Student: The target is a YlxR domain-containing protein: MDGGDLRAGPVRTCVGCRRRDSQHLLVRVVRSSASSSRLQVDVRHHLPGRGAWLHPEPQCLHRALSRRAFDRAFRAPVDATDVESWIAQHVPGQHQARDDRQPESGSEH

The starting antibody Fv, numbered sequentially along each chain, is: VH: EVQLQQSGAELVKPGASVKLSCTASGFISPKSKIHWVKQRPEKGLEWIGRIGPSSGNTKYDPKFQDKATITADTSSNTAYLQLSSLTSEDTAVYYCAGSFLGIIFYWGQGTTLTVSS VL: DIQMTQSPASLSASVGETVTITCRASGNVNNQLAWYQQKQGKSPQLLVYNAYYLADGVPSRFSGSGSGTQYSLKINSLQPEDFGSYYCQHQYQVPLTFGGGTKLEIK

Predicted structure:
Amino acid sequence: MDGGDLRAGPVRTCVGCRRRDSQHLLVRVVRSSASSSRLQVDVRHHLPGRGAWLHPEPQCLHRALSRRAFDRAFRAPVDATDVESWIAQHVPGQHQARDDRQPESGSEH
Amino acid sequence: EVQLQQSGAELVKPGASVKLSCTASGFISPKSKIHWVKQRPEKGLEWIGRIGPSSGNTKYDPKFQDKATITADTSSNTAYLQLSSLTSEDTAVYYCAGSFLGIIFYWGQGTTLTVSS
Amino acid sequence: DIQMTQSPASLSASVGETVTITCRASGNVNNQLAWYQQKQGKSPQLLVYNAYYLADGVPSRFSGSGSGTQYSLKINSLQPEDFGSYYCQHQYQVPLTFGGGTKLEIK
């Protein structure tokens, strides 16, 4: 799985752009429970079940959603709303865009 | 893949109003927004405003606040730009553009508006 | 409001040359800056977002750089298809203003 590169660590494929990258540059996405269609971000990589990996970037998320890549990865229709919210709030590169949210500090709802 | 299809060219008289449309097909998220952009050759690109189609929330450049009204119809995935009290300064190509999480990824083909007597 | 000052307004260059286009913001835009290419008679197309990241399908000879109020687009080894107009835009706060544009013409 990790290909033997001790400095890079494990390598995963992003479901959005389909490129391989070091696991620490990706987020793991899982179902909220075995019976739920809702997805969540598994920051610590400890939650059970099938996982999909994604660059935490707007372009990769947009591509994954447009191609229904999560539905394929989880073999069922799934709801990525919580993943979208997580990416909007936690992605490097100043993702607190004021044009995407309420003016000033109104990002939490 | 998202596609934005804009309404056809318009020729209108000064003083009139016009309503331009932009219909989205493909993926649409609650985090997506539709922007309107004006282009005259000597002025380049000018951002007019945007709407969150699901929420209906709008933001405008103050320069266009009294000129432009942006609306959306979620049942048809269509956003509209209404321009009022038209003058020759409103002669331009108008683009709609789709953003996701603050990044504009898609542009419509543009609608040419000519204001002439 | 944050104003974008883009320079140069026009630029002539030969195929194979390297060119740089700059944008200066009147206030910090925190790397929330995009670059667009617009070919004659066509819609703008995204080249770079968040100052550094190439949009899908954009060749690696394009690169974005900068921070704060000062940003650049560099095009290495110009190709015939790179001639056209280029615009920056900040996406930090409303209004989301564009730079004045740079027309890149073949010398």

Tutor: All structures and outcomes here are computed predictions, with no binding measurements behind them.

Student: What does VL D56H do?

Tutor: VL D56 forms a salt bridge with target R63 and a backbone hydrogen bond to target Q59. The change is predicted to be tolerated. In a shifted pose, histidine keeps that bond, packs against target C17 and Q59, and hydrogen-bonds to R63, perhaps offsetting the lost charge. The starting design remains the current lead, and only improvements carry forward.

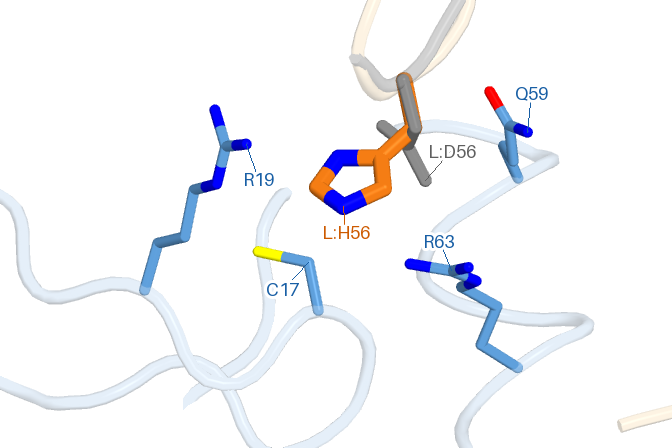
VL D56H near target Q59 and R63, with the old side chain gray, the new one orange and target residues blue. Throughout, dashed lines are the polar contacts of just the one model drawn; the text goes by what most predictions agree on, which may be fewer bonds.

Student: And VL Y53F?

Tutor: The tyrosine has no stable target contact, and predicted affinity is about the same without it. Phenylalanine reaches target P92, but the pose shifts and contacts with target E84 and I87 disappear, possibly an even trade.

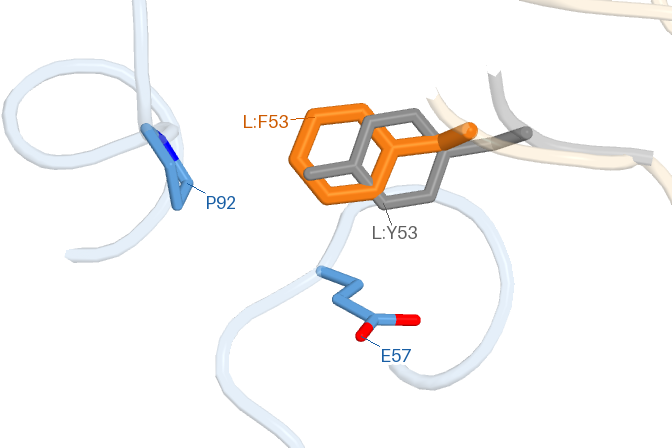
VL Y53F beside target E57 and P92.

Student: What about VL N30S with VL L54K?

Tutor: VL N30 has no lasting partner, while VL L54 hydrogen-bonds to target Q59 through its backbone. Predicted binding is essentially unchanged. Serine also finds no partner, and lysine keeps the bond, which probably depends little on the side chain.

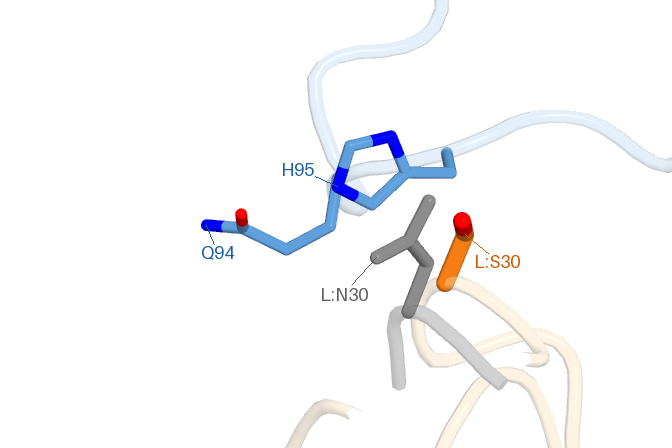
VL N30S with target Q94 and H95.

Student: How do VH K33E and VH I103V fare?

Tutor: VH K33 grazes target D99 and D100, and VH I103 rests on target P58. The pair is predicted to be tolerated. Glutamate makes no stable contact and valine still covers P58, so apparently little is lost.

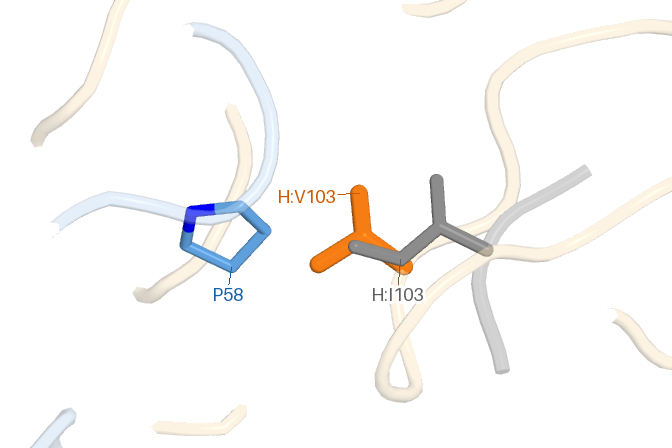
VH I103V beside target P58.

Student: What happens with VH K31Y and VL Y92F?

Tutor: VH K31 only brushes target E84 and S85, as VL Y92 does target R98. Together the changes are predicted to strengthen binding, and this design becomes the current lead. The new tyrosine packs against target E84, A88, Q102 and P103 and hydrogen-bonds to S85, while phenylalanine lies against R98. In the shifted pose, VH P30 and VH K33 also bond to the backbone of the target's C-terminal tail. The tyrosine ring plausibly bridges helix and tail, though either change could contribute.

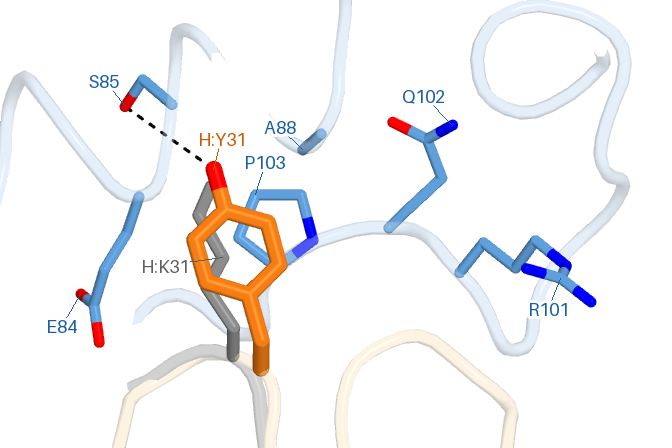
VH K31Y among target E84, S85, A88, Q102 and P103.

Student: And VH I103M?

Tutor: The isoleucine sits against target P58, and replacing it with methionine is predicted to weaken binding. Methionine still touches P58, so the contacts don't explain this. Since valine appears tolerated in the earlier pair, a compact, beta-branched side chain may fit best.

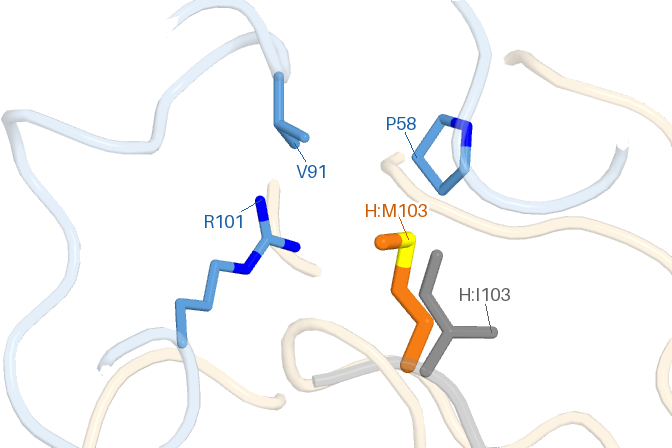
VH I103M with target P58, V91 and R101.

Student: What about VH K33R with VH S54I?

Tutor: VH K33 hydrogen-bonds to the backbone of target D100 and Q102, and the VH S54 backbone bonds to target E104. Predicted affinity is higher, so both changes enter the current lead. Arginine forms a salt bridge with D100 and bonds to the backbone of target D99 and Q102. Isoleucine keeps the E104 bond and adds packing there. Either or both may secure the acidic tail.

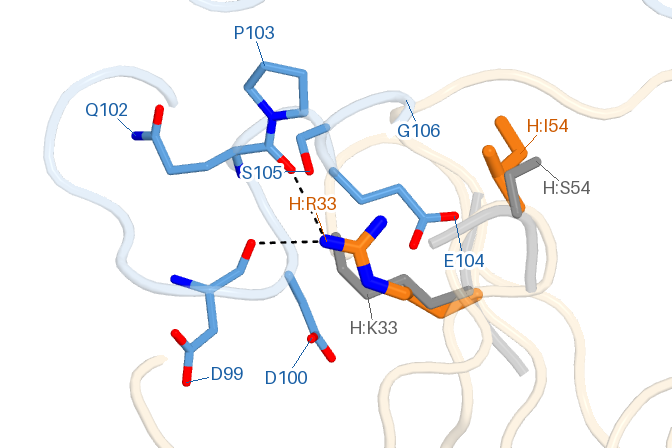
VH K33R and VH S54I with target D99, D100, Q102 and E104.

Student: What comes of VH F105H with VL D56Q?

Tutor: VH F105 covers target P58, Q59 and H62, while VL D56 bonds to Q59 and pairs with target R63. This design is predicted to impair binding severely. Histidine retains only the Q59 contact, and glutamine replaces the salt bridge with a hydrogen bond. Because VL D56H gives up that bridge at no apparent cost, lost phenylalanine packing is the likelier cause.

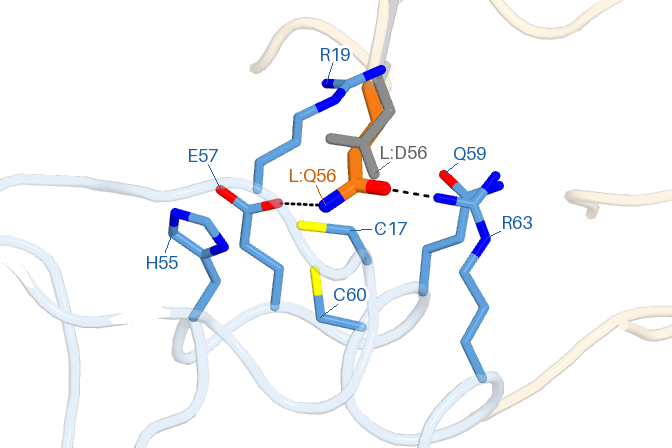
VL D56Q near target R19, Q59 and R63.

Student: And VH S29A with VH G56Y?

Tutor: VH S29 lightly touches target E84, and VH G56 has no regular partner. Predicted affinity is lower. Alanine still skims E84 and tyrosine just reaches target E104, while VH F27 and VH F105 lose target H62. That loss may matter, but neither change can be singled out.

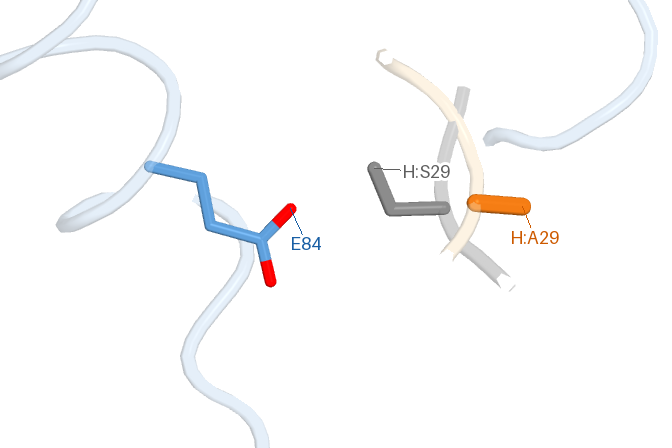
VH S29A beside target E84.

Student: How about VH R33W with VL Y49T?

Tutor: VH R33 holds target D99, D100 and Q102, and the framework residue VL Y49 leans on target Q59. The pair is predicted to be highly damaging. The antibody adopts a different pose, with tryptophan against target H90 and P92 and threonine lacking a stable contact. Removing arginine's charge and hydrogen bonds plausibly releases the tail, although the lost tyrosine may contribute.

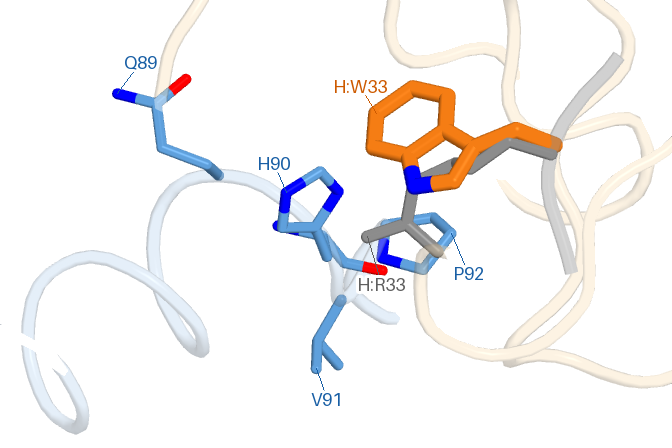
VH R33W near target H90 and P92, with the old binder overlaid on the new pose.

Student: What do VH G56S and VL N50E do?

Tutor: The glycine has no persistent contact, and VL N50 hydrogen-bonds to target R101. Predicted affinity is much lower. Glutamate gains a salt bridge with R101, serine grazes target E104, and VH F27 loses target S66, which hardly explains so large a drop. Both designs that replace VH G56 fare worse, so its loop may need glycine's flexibility, but neither isolates that change.

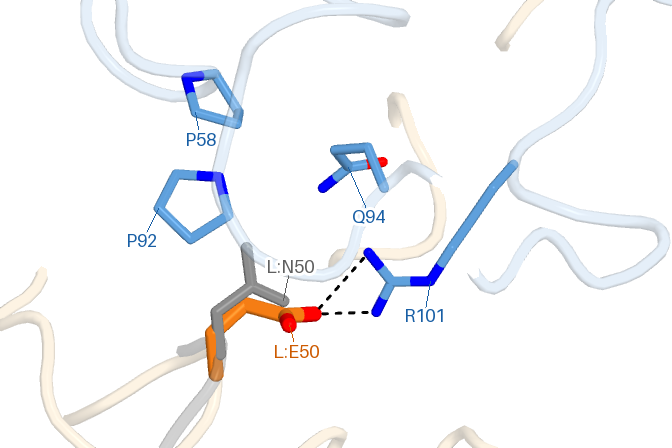
VL N50E with target P58, P92, Q94 and R101.

Student: And VH P30V with VL Y49F?

Tutor: VH P30 lies against target P103 and shares a backbone hydrogen bond with target E104, while VL Y49 contacts target Q59. These changes are predicted to weaken binding greatly. Valine instead meets target H62 and L65, and phenylalanine only brushes target V91 and P92. Proline's rigidity may shape its loop to meet the tail, though the missing tyrosine hydroxyl could also count.

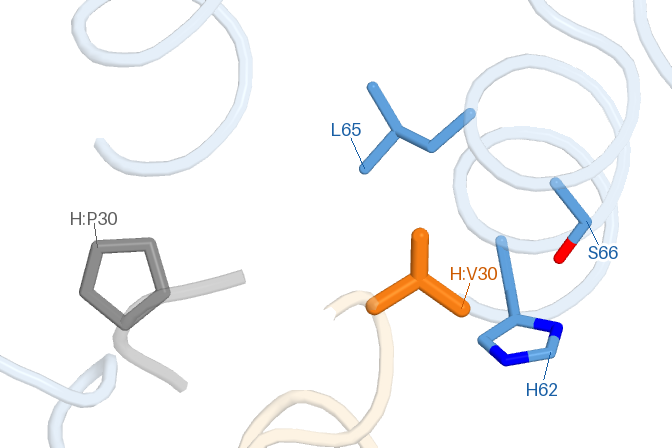
VH P30V near target H62, L65 and S66.

Student: What about VH Y31K with VH I54S?

Tutor: VH Y31 spans target E84, A88 and R101 through P103, and VH I54 holds target E104. Restoring the starting residues is predicted to be very damaging. Lysine keeps only E84, serine has no stable contact, and the shifted pose costs VH P30 and VH R33 bonds to the tail. This suggests the tail contacts support one another.

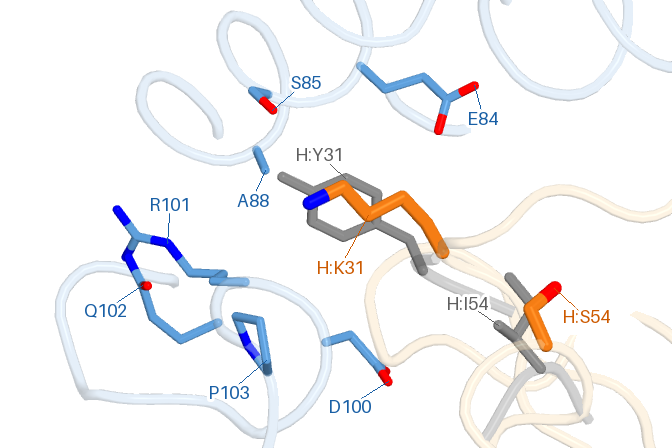
VH Y31K and VH I54S with target E84, A88, Q102 and P103.

Student: How do VH L101V and VH F105S fare?

Tutor: VH L101 touches target P58 and A88, and VH F105 rests on target P58, Q59 and H62. The combination is predicted to impair binding sharply. Valine keeps A88 and gains a backbone bond to target Q94 but loses P58, while serine scarcely reaches Q59. The smaller side chains probably leave this helix poorly covered, consistent with the other design lacking VH F105.

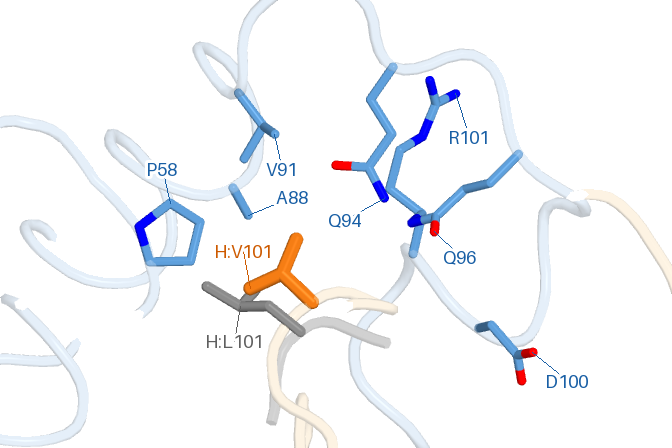
VH L101V with target P58, A88 and Q94.

Student: And VL A55I?

Tutor: The alanine makes only glancing contact with target Q59. This change is predicted to be advantageous and joins the current lead. Isoleucine packs against Q59, and VH F100 gains contact with target E84. The larger side chain likely fills spare room beside Q59.

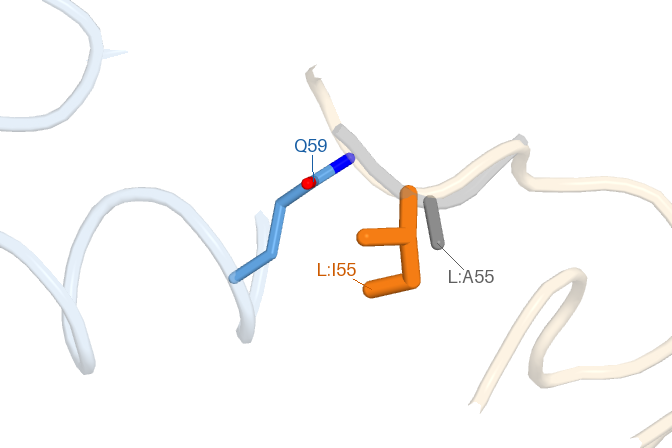
VL A55I beside target Q59.

Student: Which design is best overall?

Tutor: The current lead, carrying VH K31Y, K33R and S54I with VL A55I and Y92F. Its predicted affinity is far higher than the starting design's, and its interface is modelled with confidence: VH: EVQLQQSGAELVKPGASVKLSCTASGFISPYSRIHWVKQRPEKGLEWIGRIGPISGNTKYDPKFQDKATITADTSSNTAYLQLSSLTSEDTAVYYCAGSFLGIIFYWGQGTTLTVSS VL: DIQMTQSPASLSASVGETVTITCRASGNVNNQLAWYQQKQGKSPQLLVYNAYYLIDGVPSRFSGSGSGTQYSLKINSLQPEDFGSYYCQHQFQVPLTFGGGTKLEIK

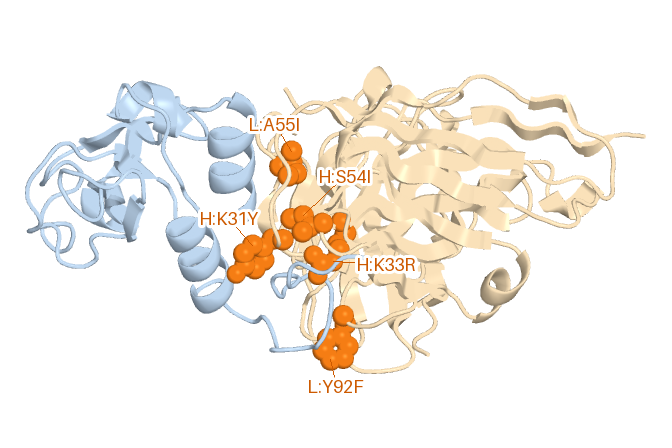
The final complex, with the target pale blue, the binder pale orange and side chains that differ from the start as orange spheres.

Student: So what does this target want from a binder?

Tutor: The predictions favor hydrophobic cover over the target helix from P58 to S66, supplied by aromatic VH F27, F100, F105 and Y106, aliphatic VH L101 and a beta-branched residue at VH 103. Around target Q59 they favor VL Y49 and VL I55, the latter being the only gain traced to a single change.

They also favor holding the target's acidic tail, with VH Y31 bridging from the E84 helix, VH R33 and R50 pairing with target D100, and VH P30 and I54 meeting target P103 and E104. VL F92 arrives alongside VH Y31 but keeps no stable contact in the final complex.

VL 30, 53, 54 and 56 show some latitude in the starting design. The predictions argue against methionine at VH 103 and, less certainly because the changes come in pairs, against shrinking VH L101, making VL N50 acidic, or replacing VH P30, Y31, G56, F105 or VL Y49.